# Nanobody variants against a nucleotidyltransferase domain-containing protein

Target, a nucleotidyltransferase domain-containing protein from uncultured *Adlercreutzia* sp.: MAKIEKRYPLSLSDEYLDRVIDSIVGAVDTEQIYVFGSYARGEETPASDLDLYVVTDDDRGRFKCMDDIAWALMWMDMPKDVLANTVEEFNTRRKTLSAVESMVDREGVLLYG

Starting nanobody, numbered sequentially along the chain: QVQLVESGGRLVQTGGSLRLSCAASGDTFGIVSMGWFRQAPGKEREFVAAIKWNGDSTYYADSVAGRFTISRDNAKNTVALQMNSLKPEDTAIYYCAAFAFTRSGRLKDYWGQGTQVTVSS

Predicted structure:
């Protein structure tokens, strides 16, 4: 079995994060997954959302991808926010200071990809 | 801005049946799925069942499959959980949850405050 490189945000177990990754990757054609926001900055509280950004070039479209990711994550018992976009949109919007993608670019922790 | 209110929890005997209901209010147009979790005393909250809001897809935890049925009424913005063949291990606070698009285009979950189900032997 090949060695798998892992990347983790600070305060969730490896097992929990692996299940999140597997759920998303099983639902849509996934290029990258980032954790951003308070979890990525180490500032989270018990009430904080886990902020997830999924980079996908799946041909079903952005909203259908987000819907399918949400369905795959229904098992999660913690607060969460999910965003998804294509590689092209991510690369364009990460250069725009007001876009959430610029925050992901600056502070995101790469979870997969 | 989705508010969820559960109802219907009560004491029932082993082998009995119970129907829970969850009413959604607020910005409900963005709801894509709803479901139920439960938490027994001293245990972690666990997934029970989910239903897609605009389709027929359902999903059940193995521990309740065949005994529980989730259903929805989009006109009333409600989801229901029919619980049959209840066992003492089904005793828990049952929470309603919803996954919904926000006005900014993010998908976010929302939670109710819970309703107590107690199954006596």
């Amino acid at each position: 079995m090949a060695k798998i490189e892992k990347r983790y945000p600070l305060s969730l177990s490896d097992e929990y994060l692996d299940r999140v990754i597997d759920s998303i990757v099983g639902a849509v054609d996934t290029e990258q997954i980032y954790v951003f926001g308070s979890y990525a900055r180490g500032e989270e509280t018990p009430a904080s959302d886990l902020d997830l950004y999924v980079v996908t070039d799946d041909d079903r479209g952005r909203f259908k991808c987000m819907d399918d990711i949400a369905w795959a994550l229904m098992w999660m018992d913690m607060p969460k926010d999910v965003l998804a976009n294509t590689v092209e949109e991510f690369n364009t919007r990460r250069k725009t200071l007001s876009a959430v993608e610029s925050m992901v670019d600056r502070e995101g922790v790469l979870l997969y990809g | 801005q989705v508010q969820l209110v559960e109802s219907g929890g009560r004491l029932v005997q082993t082998g009995g049946s119970l129907r829970l209901s969850c009413a959604a209010s607020g910005d409900t147009f963005g709801i894509v799925s709803m479901g139920w979790f439960r938490q027994a005393p001293g245990k972690e909250r666990e997934f029970v069942a989910a239903i897609k809001w605009n389709g027929d897809s359902t999903y059940y935890a193995d521990s309740v499959a065949g005994r529980f049925t989730i259903s929805r009424d989009n006109a009333k913005n409600t989801v229901a959980l029919q619980m049959n063949s209840l066992k003492p291990e089904d005793t828990a606070i049952y929470y309603c949850a919803a996954f919904a698009f926000t006005r900014s285009g993010r998908l976010k979950d929302y939670w109710g405050q819970g309703t107590q189900v107690t199954v006596s032997s």

All structures and effects on binding described here were computed, not measured in a laboratory.

## Lys52 to Gly

Mutating Lys52 to Gly in CDR2 of the starting design sharply decreased predicted affinity. The lysine had rested against target Trp71, albeit near the like-charged target Lys64. With glycine, the nanobody could not be placed reliably, suggesting that the long side chain helped seat CDR2 on the target helix.

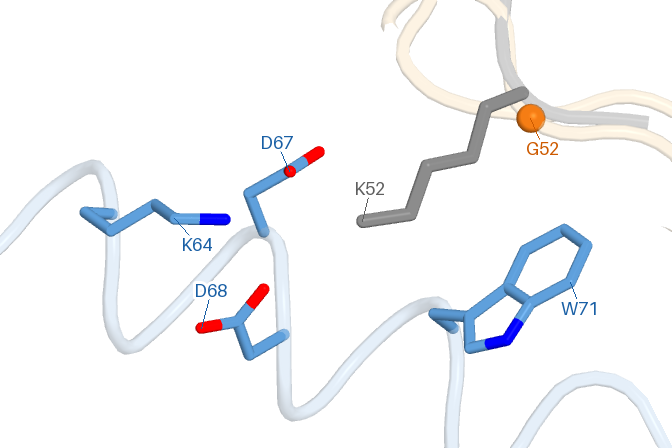
Lys52 to Gly near target Lys64, Asp67, Asp68 and Trp71, with the old side chain gray, the new residue orange and the target blue. The close-ups each come from a single predicted structure, whose polar contacts are dashed; only those that persist from model to model count as bonds in the text.

## Ser57 to Met and Leu107 to His

Predicted affinity also decreased sharply with Ser57 to Met in CDR2 and Leu107 to His in CDR3. Ser57 had touched target Trp71, while Leu107 had lain against target Met66, Ala70 and Val82 and shared a backbone hydrogen bond with Val82. The variant had no dependable binding mode. Histidine may have suited that nonpolar patch poorly, but neither mutation was tested alone.

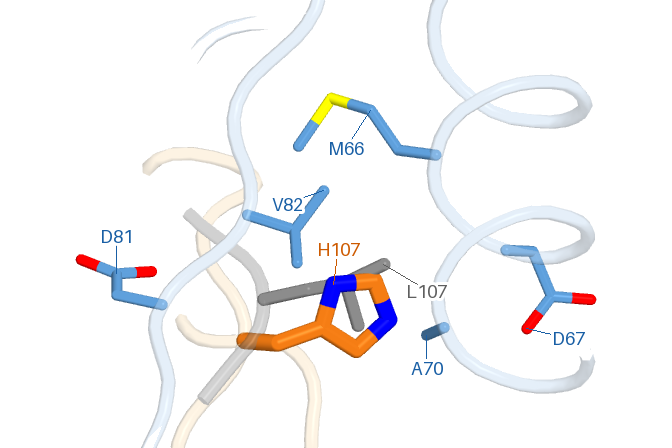
Leu107 to His beside target Met66, Asp67, Ala70, Asp81 and Val82.

## Arg106 to Ala and Leu107 to Tyr

Combining Arg106 to Ala with Leu107 to Tyr in CDR3 decreased predicted affinity. Arg106 had formed salt bridges with target Asp51 and Asp81, whereas alanine only grazed the surface. Tyr107 kept the backbone bond to target Val82 but traded target Met66 for Lys80. The lost charge pairing was a plausible cause, though the bulkier ring could also have contributed. The starting design remained the running best.

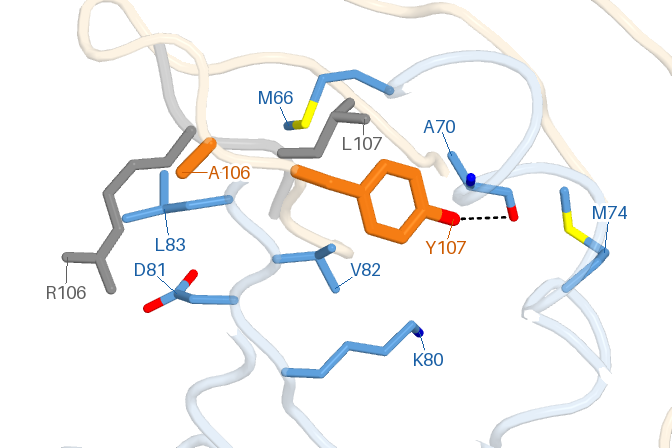
Arg106 to Ala and Leu107 to Tyr among target Met66, Ala70, Met74 and Lys80 to Leu83.

## Tyr59 to Val

Tyr59 to Val in CDR2 left predicted affinity essentially unchanged. Valine still reached target Trp71, so a smaller nonpolar side chain appeared sufficient here. The mutation was not retained.

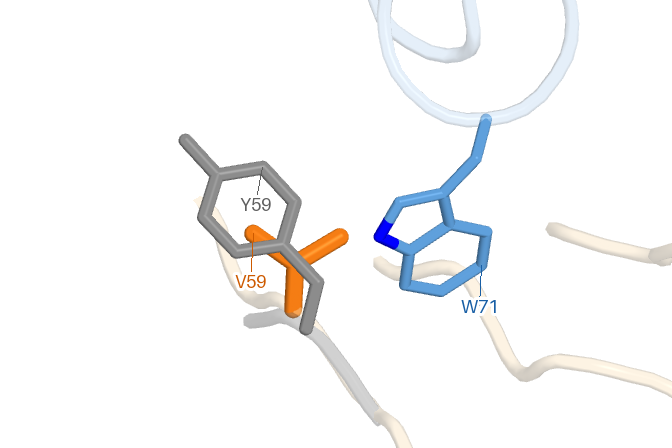
Tyr59 to Val next to target Trp71.

## Asp109 to Thr

With Asp109 to Thr in CDR3, predicted affinity decreased. Threonine preserved the hydrogen bond to the backbone of target Lys80 but lost the salt bridge to its side chain and the packing against it and target Pro79. Binder Trp111 also parted from target Asp77. These losses apparently outweighed any relief from removing a negative charge near target Asp49.

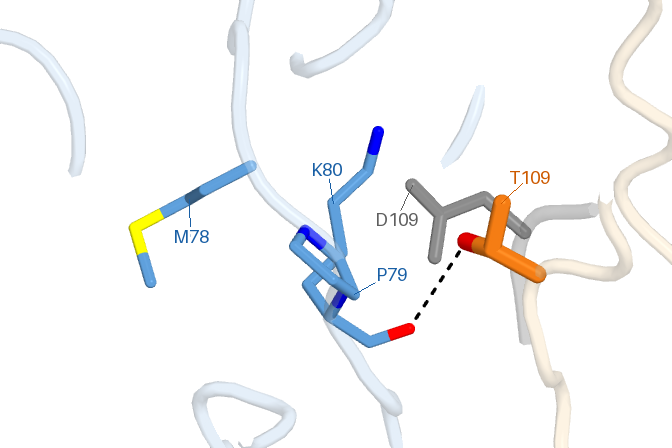
Asp109 to Thr alongside target Met78, Pro79 and Lys80.

## Met34 to Val

Met34 to Val in CDR1 increased predicted affinity, and the variant became the running best. Methionine had only brushed target Met74, and valine made no persistent contact, so direct contacts did not explain the gain. A small shift in the loops was possible: binder Val32 now met target Asp67, and binder Lys52 no longer lay close to target Lys64.

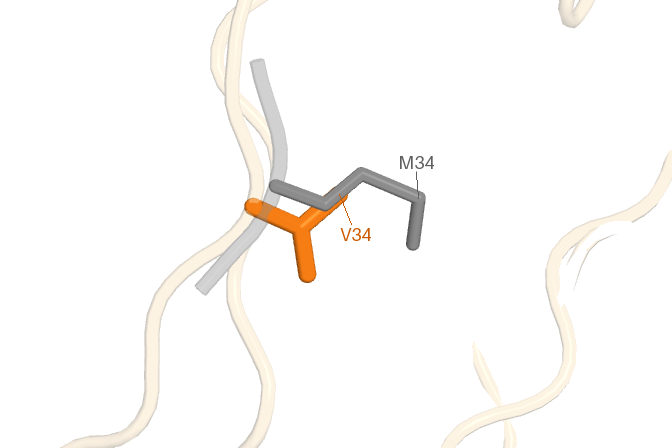
Met34 to Val, with no target residue near enough to be shown.

## Lys52 to Arg and Ser57 to Asp

Predicted affinity increased when Lys52 to Arg and Ser57 to Asp were added in CDR2, and both were carried forward. Each position kept its contact with target Trp71. Arg52 also formed salt bridges with target Asp67 and Asp68, despite approaching target Lys64. Its broad guanidinium group could engage neighboring carboxylates while the side chain stayed against the indole ring. This was a likely source of the gain, although Asp57 may have shared in it.

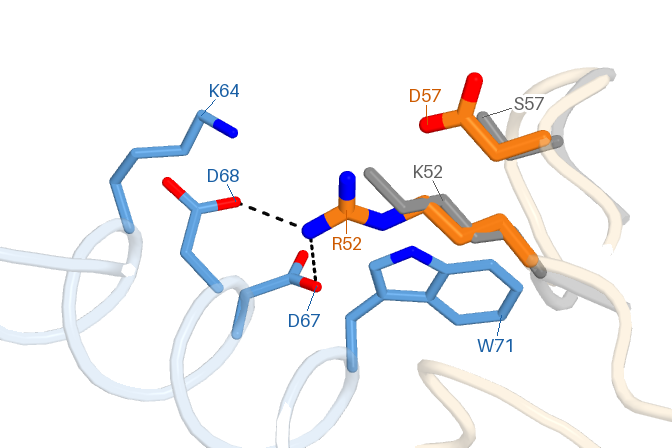
Lys52 to Arg and Ser57 to Asp near target Lys64, Asp67, Asp68 and Trp71.

## Val32 to Ser and Phe101 to Leu

Val32 to Ser in CDR1, together with Phe101 to Leu in CDR3, increased predicted affinity and gave a new running best. Serine replaced a nonpolar contact with target Asp67 by a hydrogen bond, a better chemical match for a carboxylate. Leu101 stayed on target Phe63 but gave up target Met66, and binder Leu107 regained packing with target Val82. The separate contributions were not resolved.

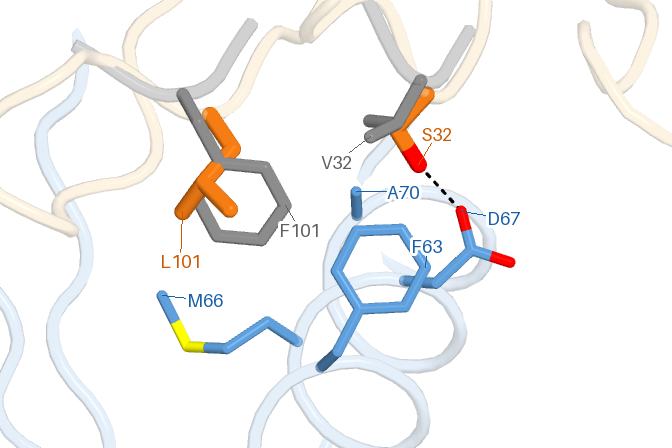
Val32 to Ser and Phe101 to Leu by target Phe63, Met66, Asp67 and Ala70.

## Ser33 to Trp and Lys108 to Asp

A large decrease in predicted affinity followed Ser33 to Trp in CDR1 and Lys108 to Asp in CDR3. Tryptophan extended the serine's contact with target Met74 to Ala70 and Trp71, but binder Phe99 lost target Met74 and binder Leu107 lost target Ala70, suggesting crowding. Asp108 replaced a salt bridge to target Asp49 with a negative charge close to both Asp49 and Asp81. Either effect could have outweighed the added contacts.

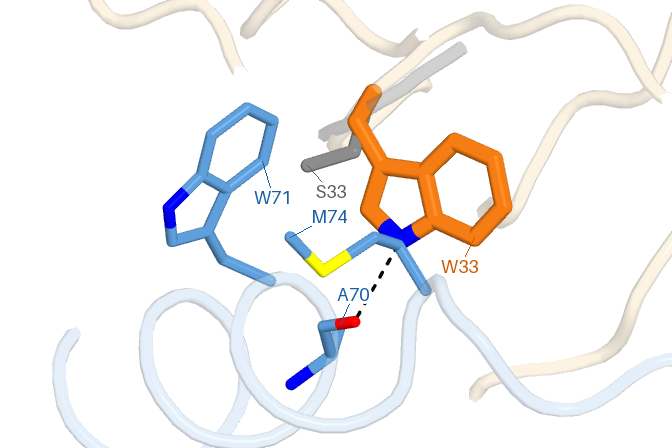
Ser33 to Trp against target Ala70, Trp71 and Met74.

## Arg52 to Val and Thr58 to Val

Arg52 to Val with Thr58 to Val, both in CDR2, greatly decreased predicted affinity. The modelled placement became unreliable. Thr58 had been marginal to the interface, whereas Arg52 had engaged target Asp67, Asp68 and Trp71. Together with the glycine variant, this pointed to a need for a long, positive side chain at position 52.

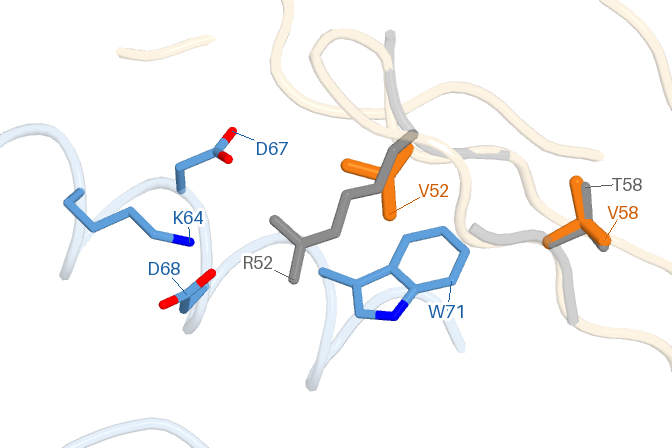
Arg52 to Val and Thr58 to Val, overlaid on the earlier design's pose near target Lys64, Asp67, Asp68 and Trp71.

## Ser32 to Gly and Lys108 to Asp

Pairing Ser32 to Gly with Lys108 to Asp decreased predicted affinity steeply. Glycine lacked the hydroxyl that had bonded to target Asp67, and Asp108 again faced target Asp49 and Asp81 with no salt bridge. Large decreases in both Asp108 variants were consistent with charge repulsion, although that mutation was never isolated.

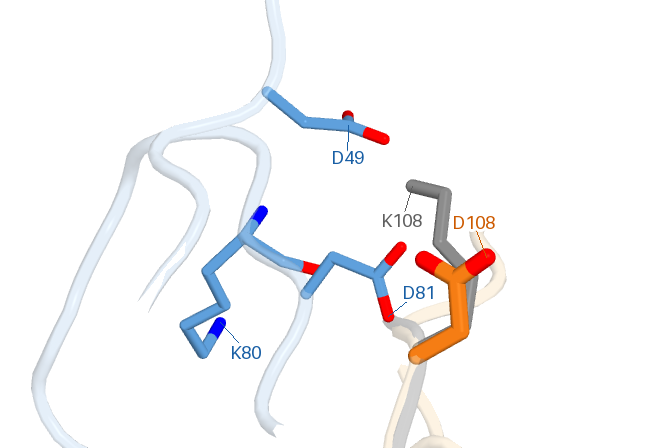
Lys108 to Asp near target Asp49, Lys80 and Asp81.

## Val34 to Phe and Leu107 to Asn

Predicted affinity decreased greatly with Val34 to Phe and Leu107 to Asn. Asn107 made hydrogen bonds with target Asp81 and Val82 but left target Met66 and Ala70, which leucine had covered. Phe34 had no lasting target contact, yet framework Phe37 separated from target Trp75 and Met76. Lost nonpolar packing, perhaps compounded by bulk at position 34, was a plausible explanation.

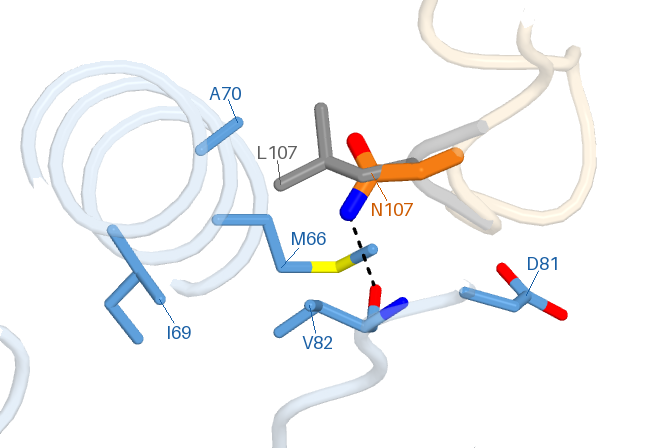
Leu107 to Asn among target Met66, Ile69, Ala70, Asp81 and Val82.

## Ala97 to Gly and Leu101 to Thr

Ala97 to Gly and Leu101 to Thr, both in CDR3, decreased predicted affinity. Position 97 scarcely reached target Met74 either before or after. The shorter, more polar Thr101 lost the leucine's contact with target Phe63, the more evident cost, although glycine may also have loosened the base of the loop.

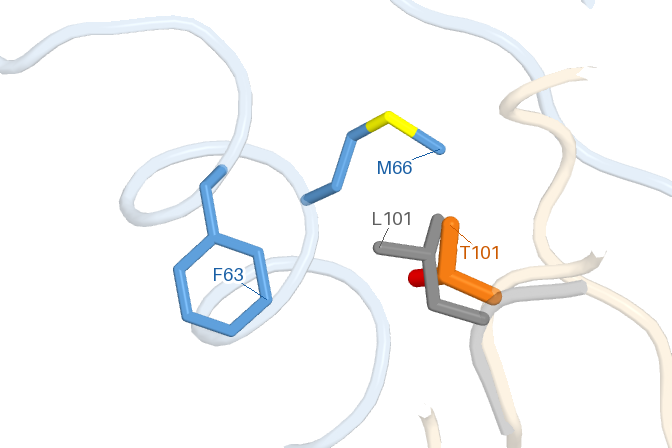
Leu101 to Thr near target Phe63 and Met66.

## Arg106 to Trp and Leu107 to Tyr

The variant carrying Arg106 to Trp and Leu107 to Tyr showed a large decrease in predicted affinity. Trp106 spread onto target Phe36 and Val100 but could not reproduce the salt bridge with target Asp81. Tyr107 retained the backbone bond to target Val82 while its ring shifted toward target Asp67. The extra aromatic surface apparently did not make up for the lost charge, the displaced leucine, or both.

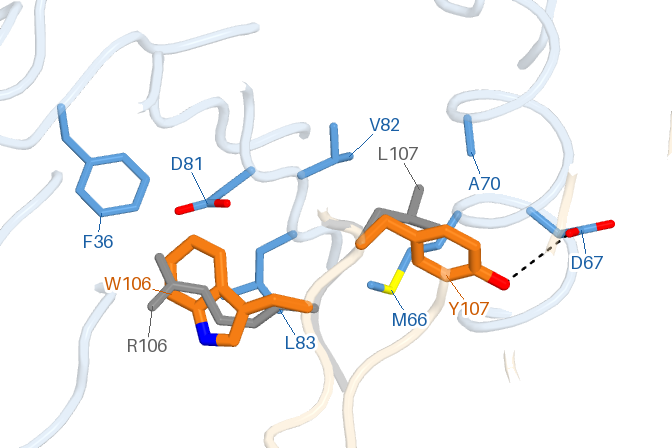
Arg106 to Trp and Leu107 to Tyr amid target Phe36, Met66, Asp67, Ala70 and Asp81 to Leu83.

## Leu101 to Trp

Leu101 to Trp made no appreciable difference to predicted affinity. Tryptophan kept target Phe63 and added Met66, while binder Leu107 lost side-chain packing with target Val82. The position seemed to tolerate a larger nonpolar residue without benefiting from it, and the running best kept leucine.

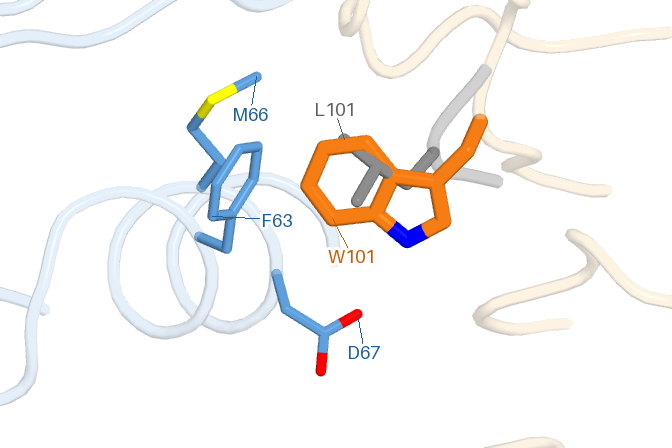
Leu101 to Trp beside target Phe63, Met66 and Asp67.

## Leu107 to Ser and Lys108 to Asn

Predicted affinity decreased sharply for Leu107 to Ser combined with Lys108 to Asn. Serine formed hydrogen bonds with target Asp81 and Val82 but abandoned the packing against target Met66, Ala70 and Val82. Asn108 lost the salt bridge to target Asp49 and found no stable partner. The new polar bonds were seemingly a poor exchange for nonpolar burial and charge pairing.

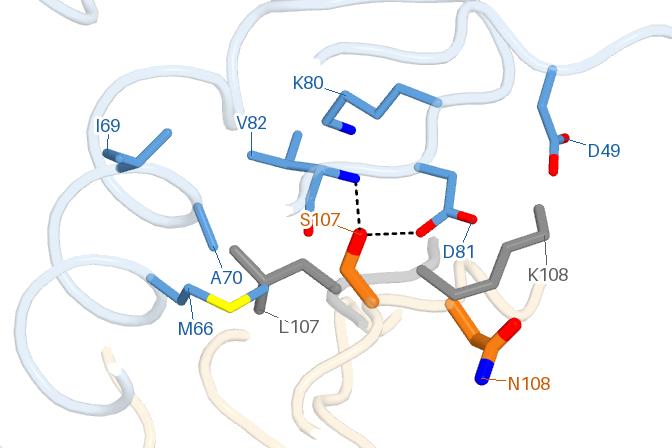
Leu107 to Ser and Lys108 to Asn near target Asp49, Met66, Ile69, Ala70 and Lys80 to Val82.

## Phe99 to Leu

Phe99 to Leu in CDR3 increased predicted affinity and was retained. Leucine met the same target residues as phenylalanine (Ala70, Leu73, Met74 and Lys80), so its contacts alone did not explain the increase. The smaller side chain may have fitted more easily between the target's helix and strand. Binder Ser32 also gained a hydrogen bond to the backbone of target Asp67.

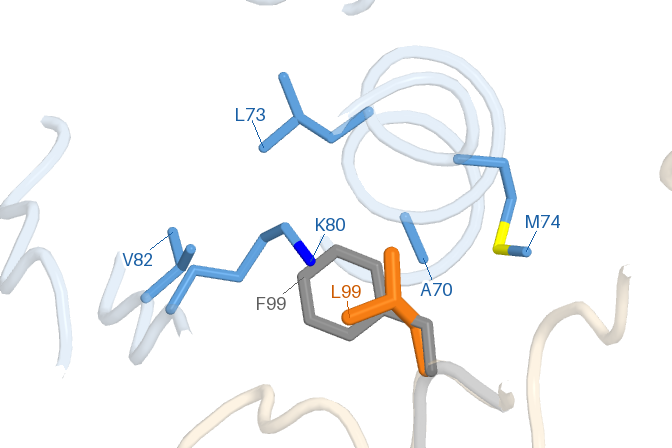
Phe99 to Leu among target Ala70, Leu73, Met74, Lys80 and Val82.

## The resulting design

The best design overall combined Val32 to Ser, Met34 to Val, Lys52 to Arg, Ser57 to Asp, Phe99 to Leu and Phe101 to Leu. Its predicted affinity was far higher than that of the start, and its interface was modelled with confidence.

Final sequence: QVQLVESGGRLVQTGGSLRLSCAASGDTFGISSVGWFRQAPGKEREFVAAIRWNGDDTYYADSVAGRFTISRDNAKNTVALQMNSLKPEDTAIYYCAALALTRSGRLKDYWGQGTQVTVSS

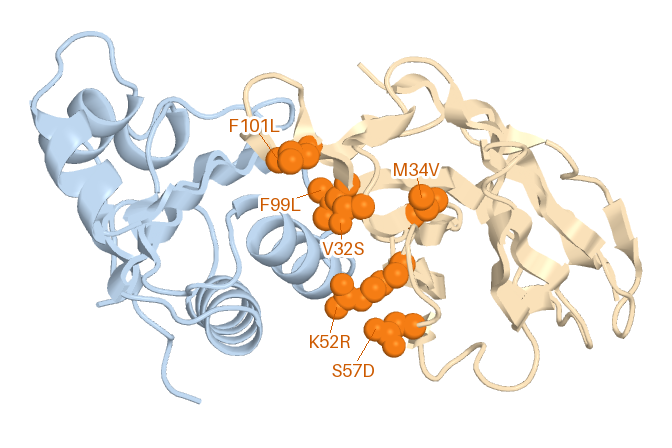
The final complex, with the target pale blue, the nanobody pale orange and the side chains that differ from the start as orange spheres.

## What the predictions favored

Along the target helix, the predictions favored a long, positive residue at binder position 52, with arginine reaching target Asp67, Asp68 and Trp71, and a small hydrogen-bond donor at position 32 for Asp67. On the nonpolar surface between helix and strand, they favored leucine at binder positions 99 and 107, the latter also bonding through its backbone to target Val82. Position 101 accepted sizable nonpolar residues against target Phe63. Valine was preferred at position 34 and tolerated at 59.

Around the strand, the favored binder charges complemented the target's: Arg106 with Asp81, Lys108 with Asp49, and Asp109 with Lys80. Framework Phe37, Arg45, Phe47 and Trp111 contacted target Met74 to Asp77, but were never varied.

The predictions disfavored short side chains at binder position 52 and removal of the charge at 109. On the weaker evidence of paired mutations, they also disfavored polar or aromatic residues at 107, loss of positive charge at 106 or 108, threonine at 101, and bulky rings at 33 or 34. Matching charge and size appeared to matter more than enlarging the contact surface.